Interviewer: What is the target?

Designer: A Trm112 family protein from a Xanthomonadales bacterium.

Interviewer: And the site?

Designer: Mainly its N-terminal stretch, which mixes charged residues with leucines, and a largely hydrophobic loop and strand further along.

Interviewer: The target sequence is MDRRLLEILCCPATRVALRPVDREGLDRLNQQIRQGDVRRIDGAVQVDDLQEALITVDAQRIYRIDDGIPVLLADEGIAGSQFPEFR

The starting antibody Fv is VH: QVQLVQSGGGLVQPGGSLRVSCAASGFTLRNAVMDWVRQAPGKGFEWVGRSTSKQYTETTEYAASVRGRFTISRHTSEDLLYLELNTVKTEDTAVYFCARVNLIIEDGSLYATGLNIWGQGTMVTVSS VL: DIQMTQSPSSVSASVGDRVIITCRASQGISDYVAWYQQKPGRAPRLLIYDASNLQSGVPSRFSGRGSGTEFTLTINSLQPEDFATYYCQQDSSSPYTFGGGTKVEIK

Computed backbone of the complex, before any changes:
């Protein structure tokens, strides 16, 4: 019996598969965000803490989840190069 | 906090039109999956339709009873969801609810599972 | 379309009672059932999703079971605030149909 599938989750830019960022990774990401050191791919500074996040399996891109809703917009992603510890 | 606040509705004659509005706060409507559901007076619920974000495969579905007559639309910059009821019939008389679809991620896929946030409801009465 | 047949249509019960509400699907739907509570003049509240998962903020006296075609909502030790109408909904395939409701009334 098939539940109605909404989407297979992939990076909107590269089509690489996504996985959840764990609590430890999220805490470190949010620490850097609070320091003002995190930029989205479009150049904007990420200001607000993330509630949850997805990362590509190659750790190249990070996408936020807002109140359970994935934000899969290529320009609003965060480059994984800022977080080599996620590899 | 996360909530849905509805407006619009009222009395309309058969064959007429009206619009029900649903304002989202505490989350971004642009990325959400949203349903309209109706409840006739003293009755159970009927699913009316589903609007998905354009970042997903499906965009809009309608129940057969309203397809071609009702339209779900979004004004995402204002976090507003609309239901336009056209060519209304007396059997369209109901309280109309907007609701946010609960989403889960399982094995790299996104699934809908229930309606976790509901608006307060808007009464639509179709009467001569 | 998948029909959801809910029983009983009403039940009279006392505070402290165990109440069991049943939904039957017209075809197999795995565990894709949600349960809602609705009080008069109010919007519904999600209680259970995927047949058995308790929604955040819902008291643990509520539980759900089932798979395939038969589903139950159980209220252990009914409380005064639990007198309401309860609905199941299948979310397997559109149209996402609801059961007819079960009104839980004070005896």
């Amino acid at each position: 019996m098939d539940r109605r599938l909404l989407e297979i989750l992939c990076c909107p830019a590269t089509r690489v598969a996504l996985r959840p960022v764990d609590r430890e990774g999220l805490d470190r990401l949010n620490q850097q965000i609070r320091q003002g050191d995190v930029r989205r791919i479009d150049g904007a500074v990420q200001v607000d803490d993330l509630q949850e996040a997805l990362i590509t399996v190659d750790a190249q891109r990070i996408y936020r989840i807002d109140d359970g809703i994935p934000v899969l917009l290529a320009d609003e992603g965060i480059a994984g190069s800022q977080f080599p510890e996620f590899r | 906090q996360v909530q849905l606040v509805q407006s619009g509705g009222g009395l309309v004659q058969p064959g007429g039109s009206l619009r029900v509005s649903c304002a989202a706060s505490g989350f971004t409507l642009r990325n959400a999956v949203m349903d309209w559901v109706r409840q006739a007076p003293g009755k159970g619920f009927e699913w009316v339709g589903r609007s998905t974000s354009k970042q997903y495969t499906e965009t809009t579905e309608y129940a057969a009873s309203v397809r071609g007559r009702f339209t779900i639309s979004r004004h995402t910059s204002e976090d507003l969801l609309y239901l336009e009821l056209n060519t209304v019939k007396t059997e369209d008389t109901a309280v109309y609810f907007c609701a946010r679809v609960n989403l889960i991620i399982e094995d790299g896929s996104l699934y809908a599972t229930g309606l976790n946030i509901w608006g307060q409801g808007t009464m639509v009465t179709v009467s001569s | 379309d998948i029909q959801m047949t809910q029983s009983p249509s009403s039940v009279s019960a006392s505070v402290g009672d165990r109440v069991i509400i049943t939904c039957r699907a017209s075809q197999g739907i795995s565990d894709y059932v949600a349960w809602y509570q609705q009080k008069p003049g109010r919007a519904p509240r999600l209680l259970i999703y995927d047949a058995s998962n308790l929604q955040s903020g819902v008291p643990s006296r509520f539980s759900g079971r089932g798979s395939g075609t038969e589903f139950t909502l159980t209220i252990n030790s009914l409380q005064p605030e639990d007198f309401a109408t309860y609905y199941c909904q299948q979310d397997s395939s559109s149209p996402y149909t609801f059961g007819g409701g079960t009104k839980v009334e004070i005896k």

How are mutations judged?

Designer: From predicted complexes, so structures and outcomes alike are computed, not measured. Each round is compared with the template, the best design so far. Numbering is sequential along each chain. Antibody residues are marked VH or VL, and unmarked ones are the target's.

Interviewer: What does VH p.Ala112Gly, in CDR-H3, do?

Designer: Predicted affinity is about the same, so the template stays. The alanine's methyl rests on Leu6, while glycine makes no lasting contact. That small touch seems dispensable.

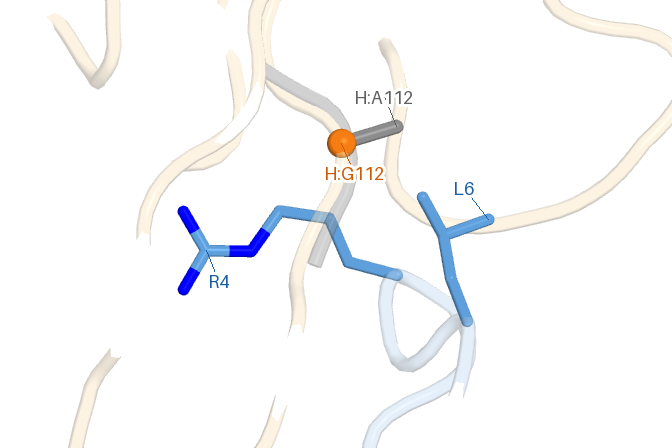
VH p.Ala112Gly near Arg4 and Leu6, with the old side chain gray, the new one orange and target residues blue. Only one of the repeated predictions is pictured each time, with dashes for its possible hydrogen bonds; the text counts only contacts that most of the models share.

Interviewer: And VH p.Phe27Leu with VH p.Leu110Pro?

Designer: They are predicted to diminish binding sharply, and no reliable pose emerges. VH Phe27 only grazes Ile69, but VH Leu110 lies against Leu6, Glu7, Leu9 and Pro70 and forms backbone hydrogen bonds with the first two. Proline lacks an amide hydrogen, making it the likelier cause, though neither mutation is isolated.

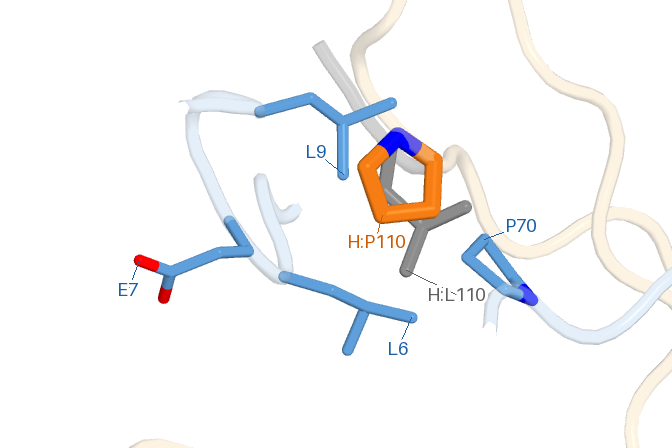
VH p.Leu110Pro, overlaid on the template's pose, with Leu6, Glu7, Leu9 and Pro70.

Interviewer: What about VH p.Ala32Leu with VL p.Asp50Ser?

Designer: That pair comes out behind in the prediction, with an uncertain pose. Serine cannot keep VL Asp50's salt bridge to Arg3, and leucine may crowd the spot where VH Ala32 brushes Ile69. Either could matter.

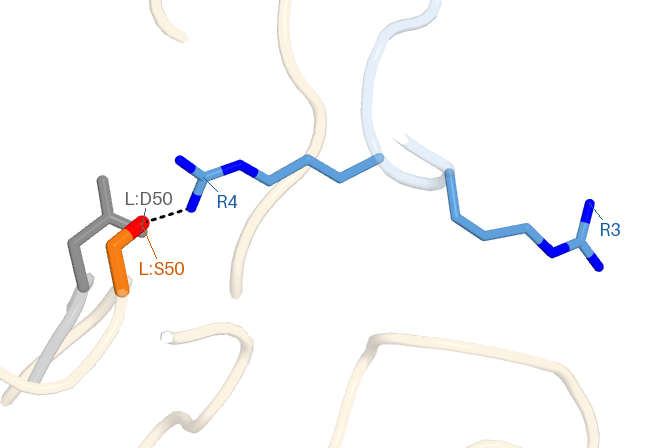
VL p.Asp50Ser beside Arg3 and Arg4.

Interviewer: Within CDR-H3, how do VH p.Ile105Val and VH p.Tyr111Trp fare?

Designer: Predicted affinity is much lower, and the model cannot settle on a placement. VH Ile105 sits against Leu9, and VH Tyr111 along Arg3, Arg4 and Leu5. Shrinking one while enlarging the other may spoil a close fit.

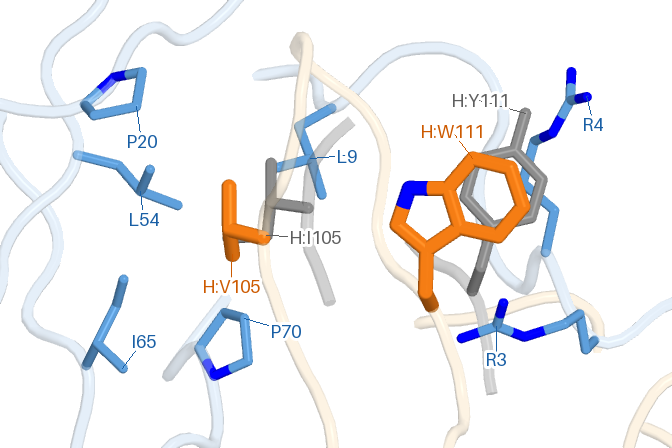
VH p.Ile105Val and VH p.Tyr111Trp among Arg3, Arg4, Leu9, Ile65 and Pro70.

Interviewer: And VH p.Gln55Val with VH p.Ser109Arg?

Designer: They come out level in the prediction, so neither is kept. Valine gives up VH Gln55's hydrogen bonds to the backbone of Pro70 and Leu72. Arginine leans on Leu5, which serine hardly reaches, and VH Ile105 adds contacts with Ile65 and Pro70. Gains and losses may cancel.

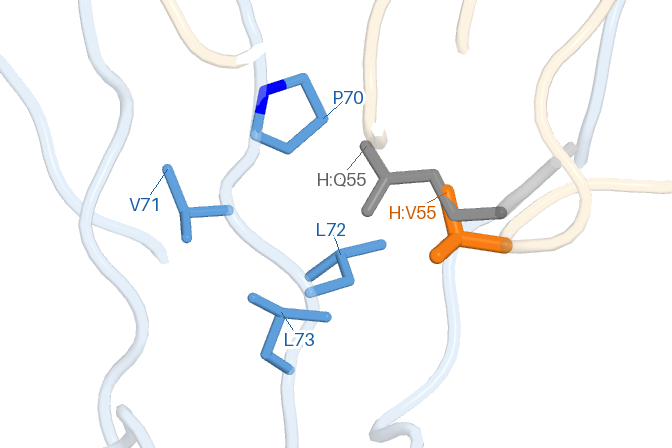
VH p.Gln55Val beside Pro70, Val71, Leu72 and Leu73.

Interviewer: What happens with VH p.Leu103Arg and VL p.Tyr32Val?

Designer: The variant is predicted to bind worse and has no dependable pose. Arginine brings charge where VH Leu103 meets hydrophobic Ile69, while valine removes the ring that lies against Arg3. Both are plausible costs.

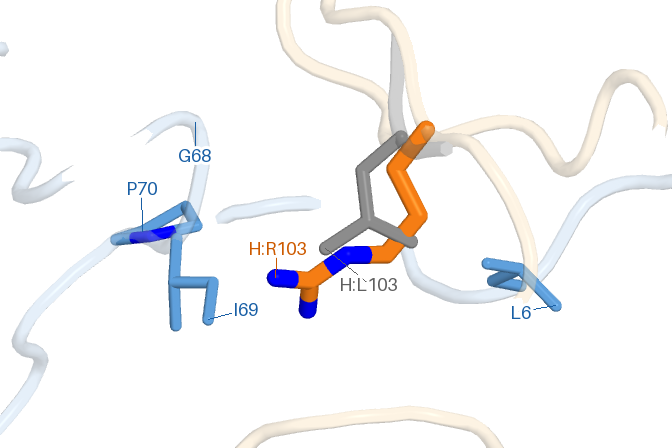
VH p.Leu103Arg near Leu6, Gly68, Ile69 and Pro70.

Interviewer: And VL p.Ser92Leu, in CDR-L3?

Designer: It is expected to make little difference, and the template stands. Serine skims Asp2, Arg3 and Arg4, and leucine merely skims the two arginines, so its extra bulk finds little to grip.

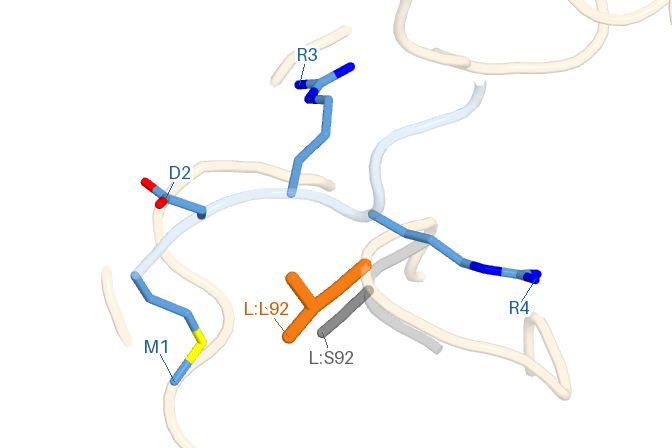
VL p.Ser92Leu near Met1, Asp2, Arg3 and Arg4.

Interviewer: How about VH p.Arg30Asn with VL p.Tyr32Arg?

Designer: They are expected to hurt badly, leaving the pose unresolved. Asparagine cannot form VH Arg30's salt bridge with Glu76. Replacing the tyrosine beside Arg3 with another positive charge could also cause repulsion, but the effects cannot be separated.

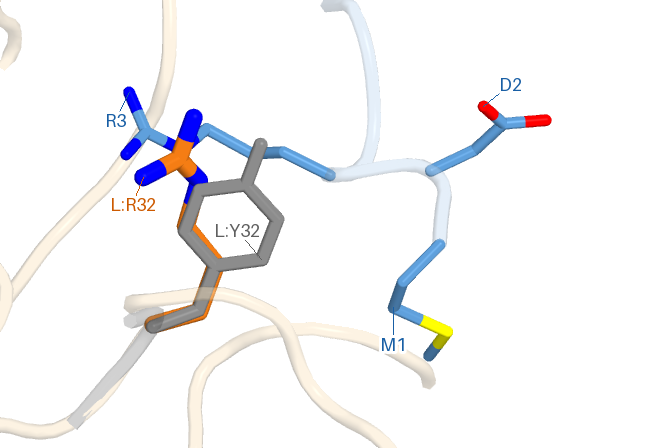
VL p.Tyr32Arg, superimposed on the template's pose, with Met1, Asp2 and Arg3.

Interviewer: And VH p.Leu103Pro with VL p.Ser92Phe?

Designer: Predicted binding is essentially unchanged, so the template remains. Proline keeps leucine's contact with Ile69 and adds Gly68, while phenylalanine loses serine's faint contacts. The pose shifts, with VH Ala112 gaining a backbone hydrogen bond to Arg4 and VH Gln55 losing its bond to Pro70. A compact nonpolar residue seems acceptable at VH 103.

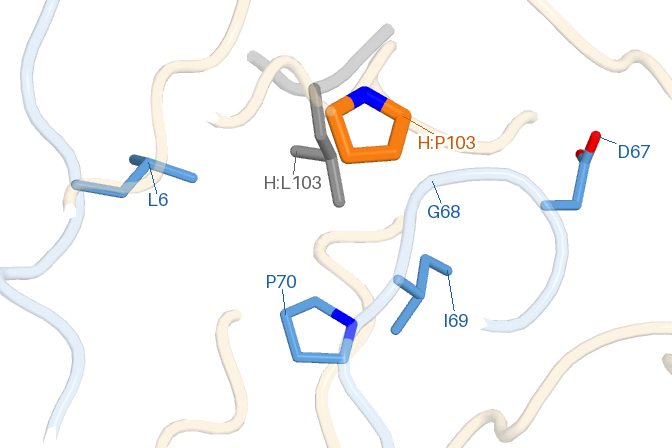
VH p.Leu103Pro near Leu6, Asp67, Gly68, Ile69 and Pro70.

Interviewer: What about VH p.Asn31Phe with VL p.Asp91Ser?

Designer: They are predicted to boost binding, and both enter the template. Where asparagine in CDR-H1 just brushes the target, phenylalanine settles onto Ile69, Val71 and Leu73. VL 91 only grazes Arg3 before and after. Covering that hydrophobic patch is the likelier explanation, though it is not isolated. VH Arg30's bridge to Glu76 disappears, so it seems nonessential.

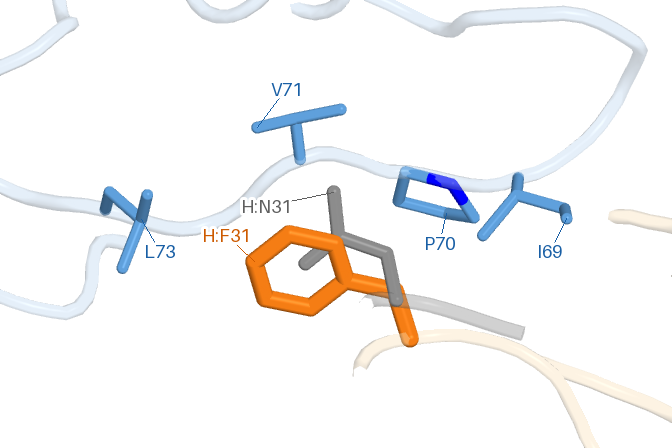
VH p.Asn31Phe with Ile69, Pro70, Val71 and Leu73.

Interviewer: And VH p.Ser109Arg on its own?

Designer: It comes out ahead in the prediction and is carried forward. Serine's contacts with Arg4 and Glu7, including a hydrogen bond to the Glu7 backbone, give way to arginine lying on Leu5. The pose shifts, and VH Gln55 gains a hydrogen bond to the Leu72 backbone. The earlier pairing lacked that glutamine and had a different template, which may explain the difference.

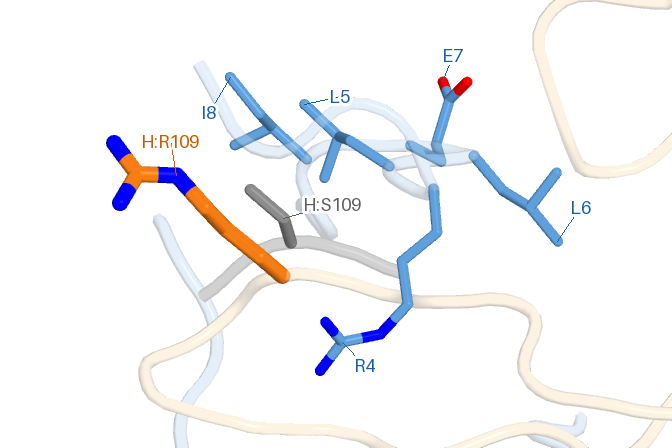
VH p.Ser109Arg alongside Arg4, Leu5, Leu6, Glu7 and Ile8.

Interviewer: How do VH p.Thr57Ile and VL p.Asp50Leu do?

Designer: The variant is predicted to bind far worse, with no trustworthy pose. VH Thr57 hydrogen-bonds to Glu7 through both backbone and side chain, and VL Asp50 now pairs with Arg4. Hydrophobic replacements probably leave those charges poorly partnered.

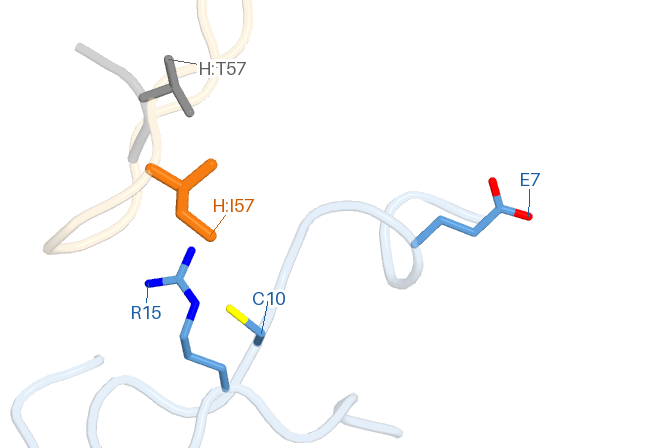
VH p.Thr57Ile near Glu7, Cys10 and Arg15.

Interviewer: And VH p.Val33Tyr with VL p.Ser91Tyr?

Designer: They come out far behind in the prediction. Both original residues scarcely reach the target, whereas VH Tyr33 meets Leu6 and hydrogen-bonds to Glu7, and VL Tyr91 rests on Arg4. However, VH Gln55 loses both hydrogen bonds and VH Tyr56 leaves Glu7. The added bulk may displace more valuable contacts.

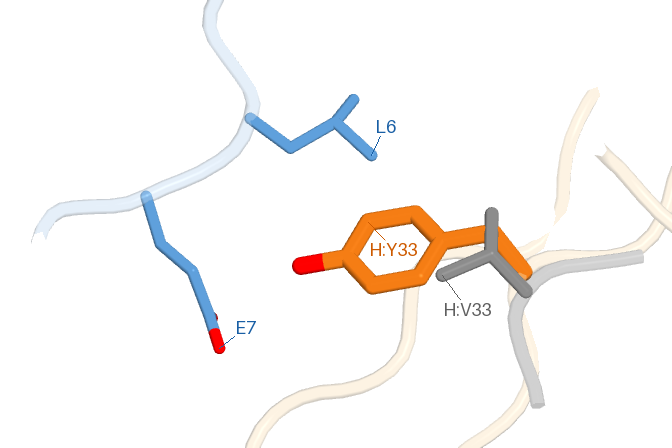
VH p.Val33Tyr beside Leu6 and Glu7.

Interviewer: What about VH p.Tyr56Lys with VH p.Arg109Ile?

Designer: Predicted affinity drops steeply. Isoleucine still contacts Leu5, but lysine keeps none of the tyrosine's packing against Glu7 and Leu9, and neighboring VH Gln55 lets go of Pro70 and Leu72. That suggests a loosened CDR-H2, although either mutation could contribute.

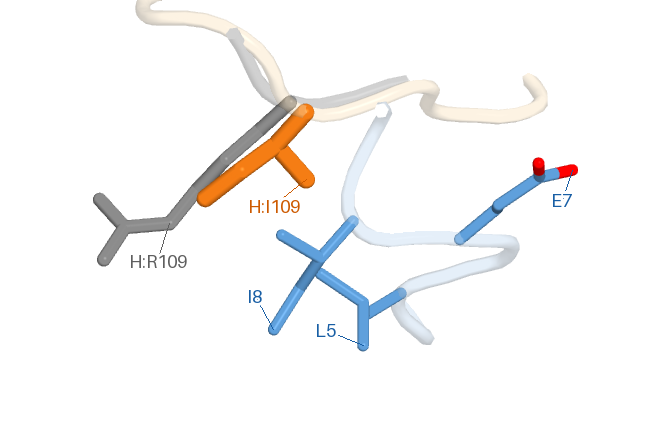
VH p.Arg109Ile near Leu5, Glu7 and Ile8.

Interviewer: And VL p.Tyr32Gln, in CDR-L1?

Designer: It is expected to help, and joins the template. The tyrosine here hydrogen-bonds to Asp2 and lies against Asp2 and Arg4. Glutamine instead contacts both Arg3 and Arg4 and hydrogen-bonds to the Arg4 backbone. New salt bridges join VH Glu58 to Arg4 and VH Glu106 to Arg3. Unlike valine or arginine, glutamine is polar yet uncharged, which may suit this basic stretch.

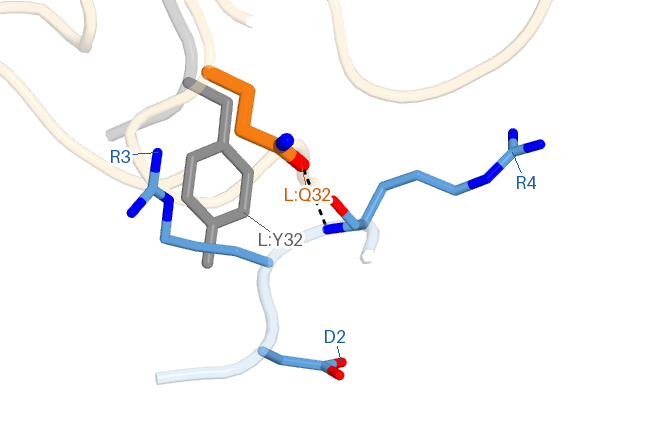
VL p.Tyr32Gln with Asp2, Arg3 and Arg4.

Interviewer: What does VH p.Leu103Tyr do?

Designer: It is predicted to diminish binding greatly, and no convincing pose forms. In this template the leucine only lightly touches Leu6, Gly68, Ile69 and Pro70, so lost contacts explain little. Given the results with proline and arginine, limited room is a reasonable guess.

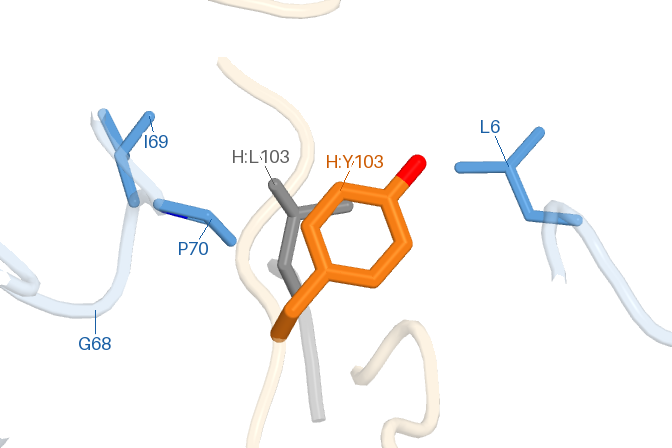
VH p.Leu103Tyr, placed on the template's pose, with Leu6, Gly68, Ile69 and Pro70.

Interviewer: And VH p.Thr113Asp with VL p.Ser92Thr?

Designer: The pair is predicted to bind better, and both are kept. VH 113 has no stable target contact either way. VL 92 goes from grazing Arg4 to resting on Met1, while VL Gly28 gains a backbone hydrogen bond to Met1 and VL Ser30 meets Arg3. A firmer hold on the N-terminus may be responsible, but neither mutation can be credited alone.

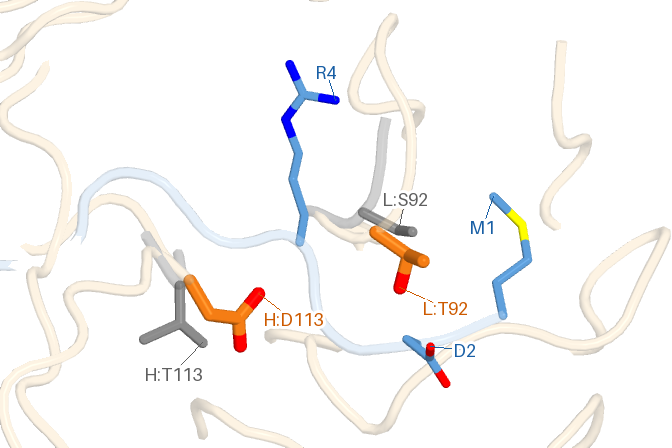
VL p.Ser92Thr and VH p.Thr113Asp, with Met1, Asp2 and Arg4.

Interviewer: Which design is best overall?

Designer: That last one, which has a confidently modelled interface and is predicted to bind far better than the start. It carries VH p.Asn31Phe, p.Ser109Arg and p.Thr113Asp, plus VL p.Tyr32Gln, p.Asp91Ser and p.Ser92Thr.

Its sequence is VH: QVQLVQSGGGLVQPGGSLRVSCAASGFTLRFAVMDWVRQAPGKGFEWVGRSTSKQYTETTEYAASVRGRFTISRHTSEDLLYLELNTVKTEDTAVYFCARVNLIIEDGRLYADGLNIWGQGTMVTVSS VL: DIQMTQSPSSVSASVGDRVIITCRASQGISDQVAWYQQKPGRAPRLLIYDASNLQSGVPSRFSGRGSGTEFTLTINSLQPEDFATYYCQQSTSSPYTFGGGTKVEIK

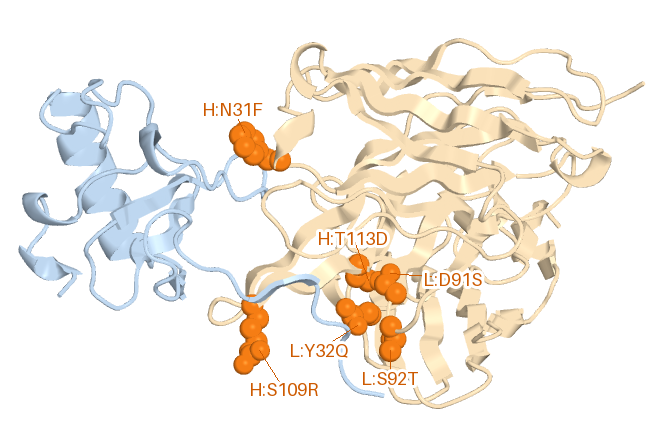
The final complex, with the target pale blue, the binder pale orange and side chains that differ from the start as orange spheres.

Interviewer: So what does this target want from a binder?

Designer: The predictions favor a CDR-H3 that pairs with the target's backbone through VH Gly108 and VH Leu110, with VH Ile105, VH Arg109 and VH Tyr111 packed alongside. They favor hydrophobic cover for Ile69, Val71 and Leu73, from a modest side chain at VH 103 and a ring at VH 31.

Polar groups do best with matching partners: VH Gln55 for the Pro70 and Leu72 backbone, VH Thr57 for Glu7 with the VH Tyr56 ring beside it, and VH Arg100 for Asp67. Arg3 and Arg4 suit acids such as VL Asp31, VL Asp50 and VH Glu61, along with neutral VL Gln32.

The predictions argue against tyrosine at VH 103. Less certainly, since these mutations come in pairs, they disfavor proline at VH 110, positive charge at VL 32, large rings at VH 33 and VL 91, and hydrophobic replacements for the partners of charged target residues.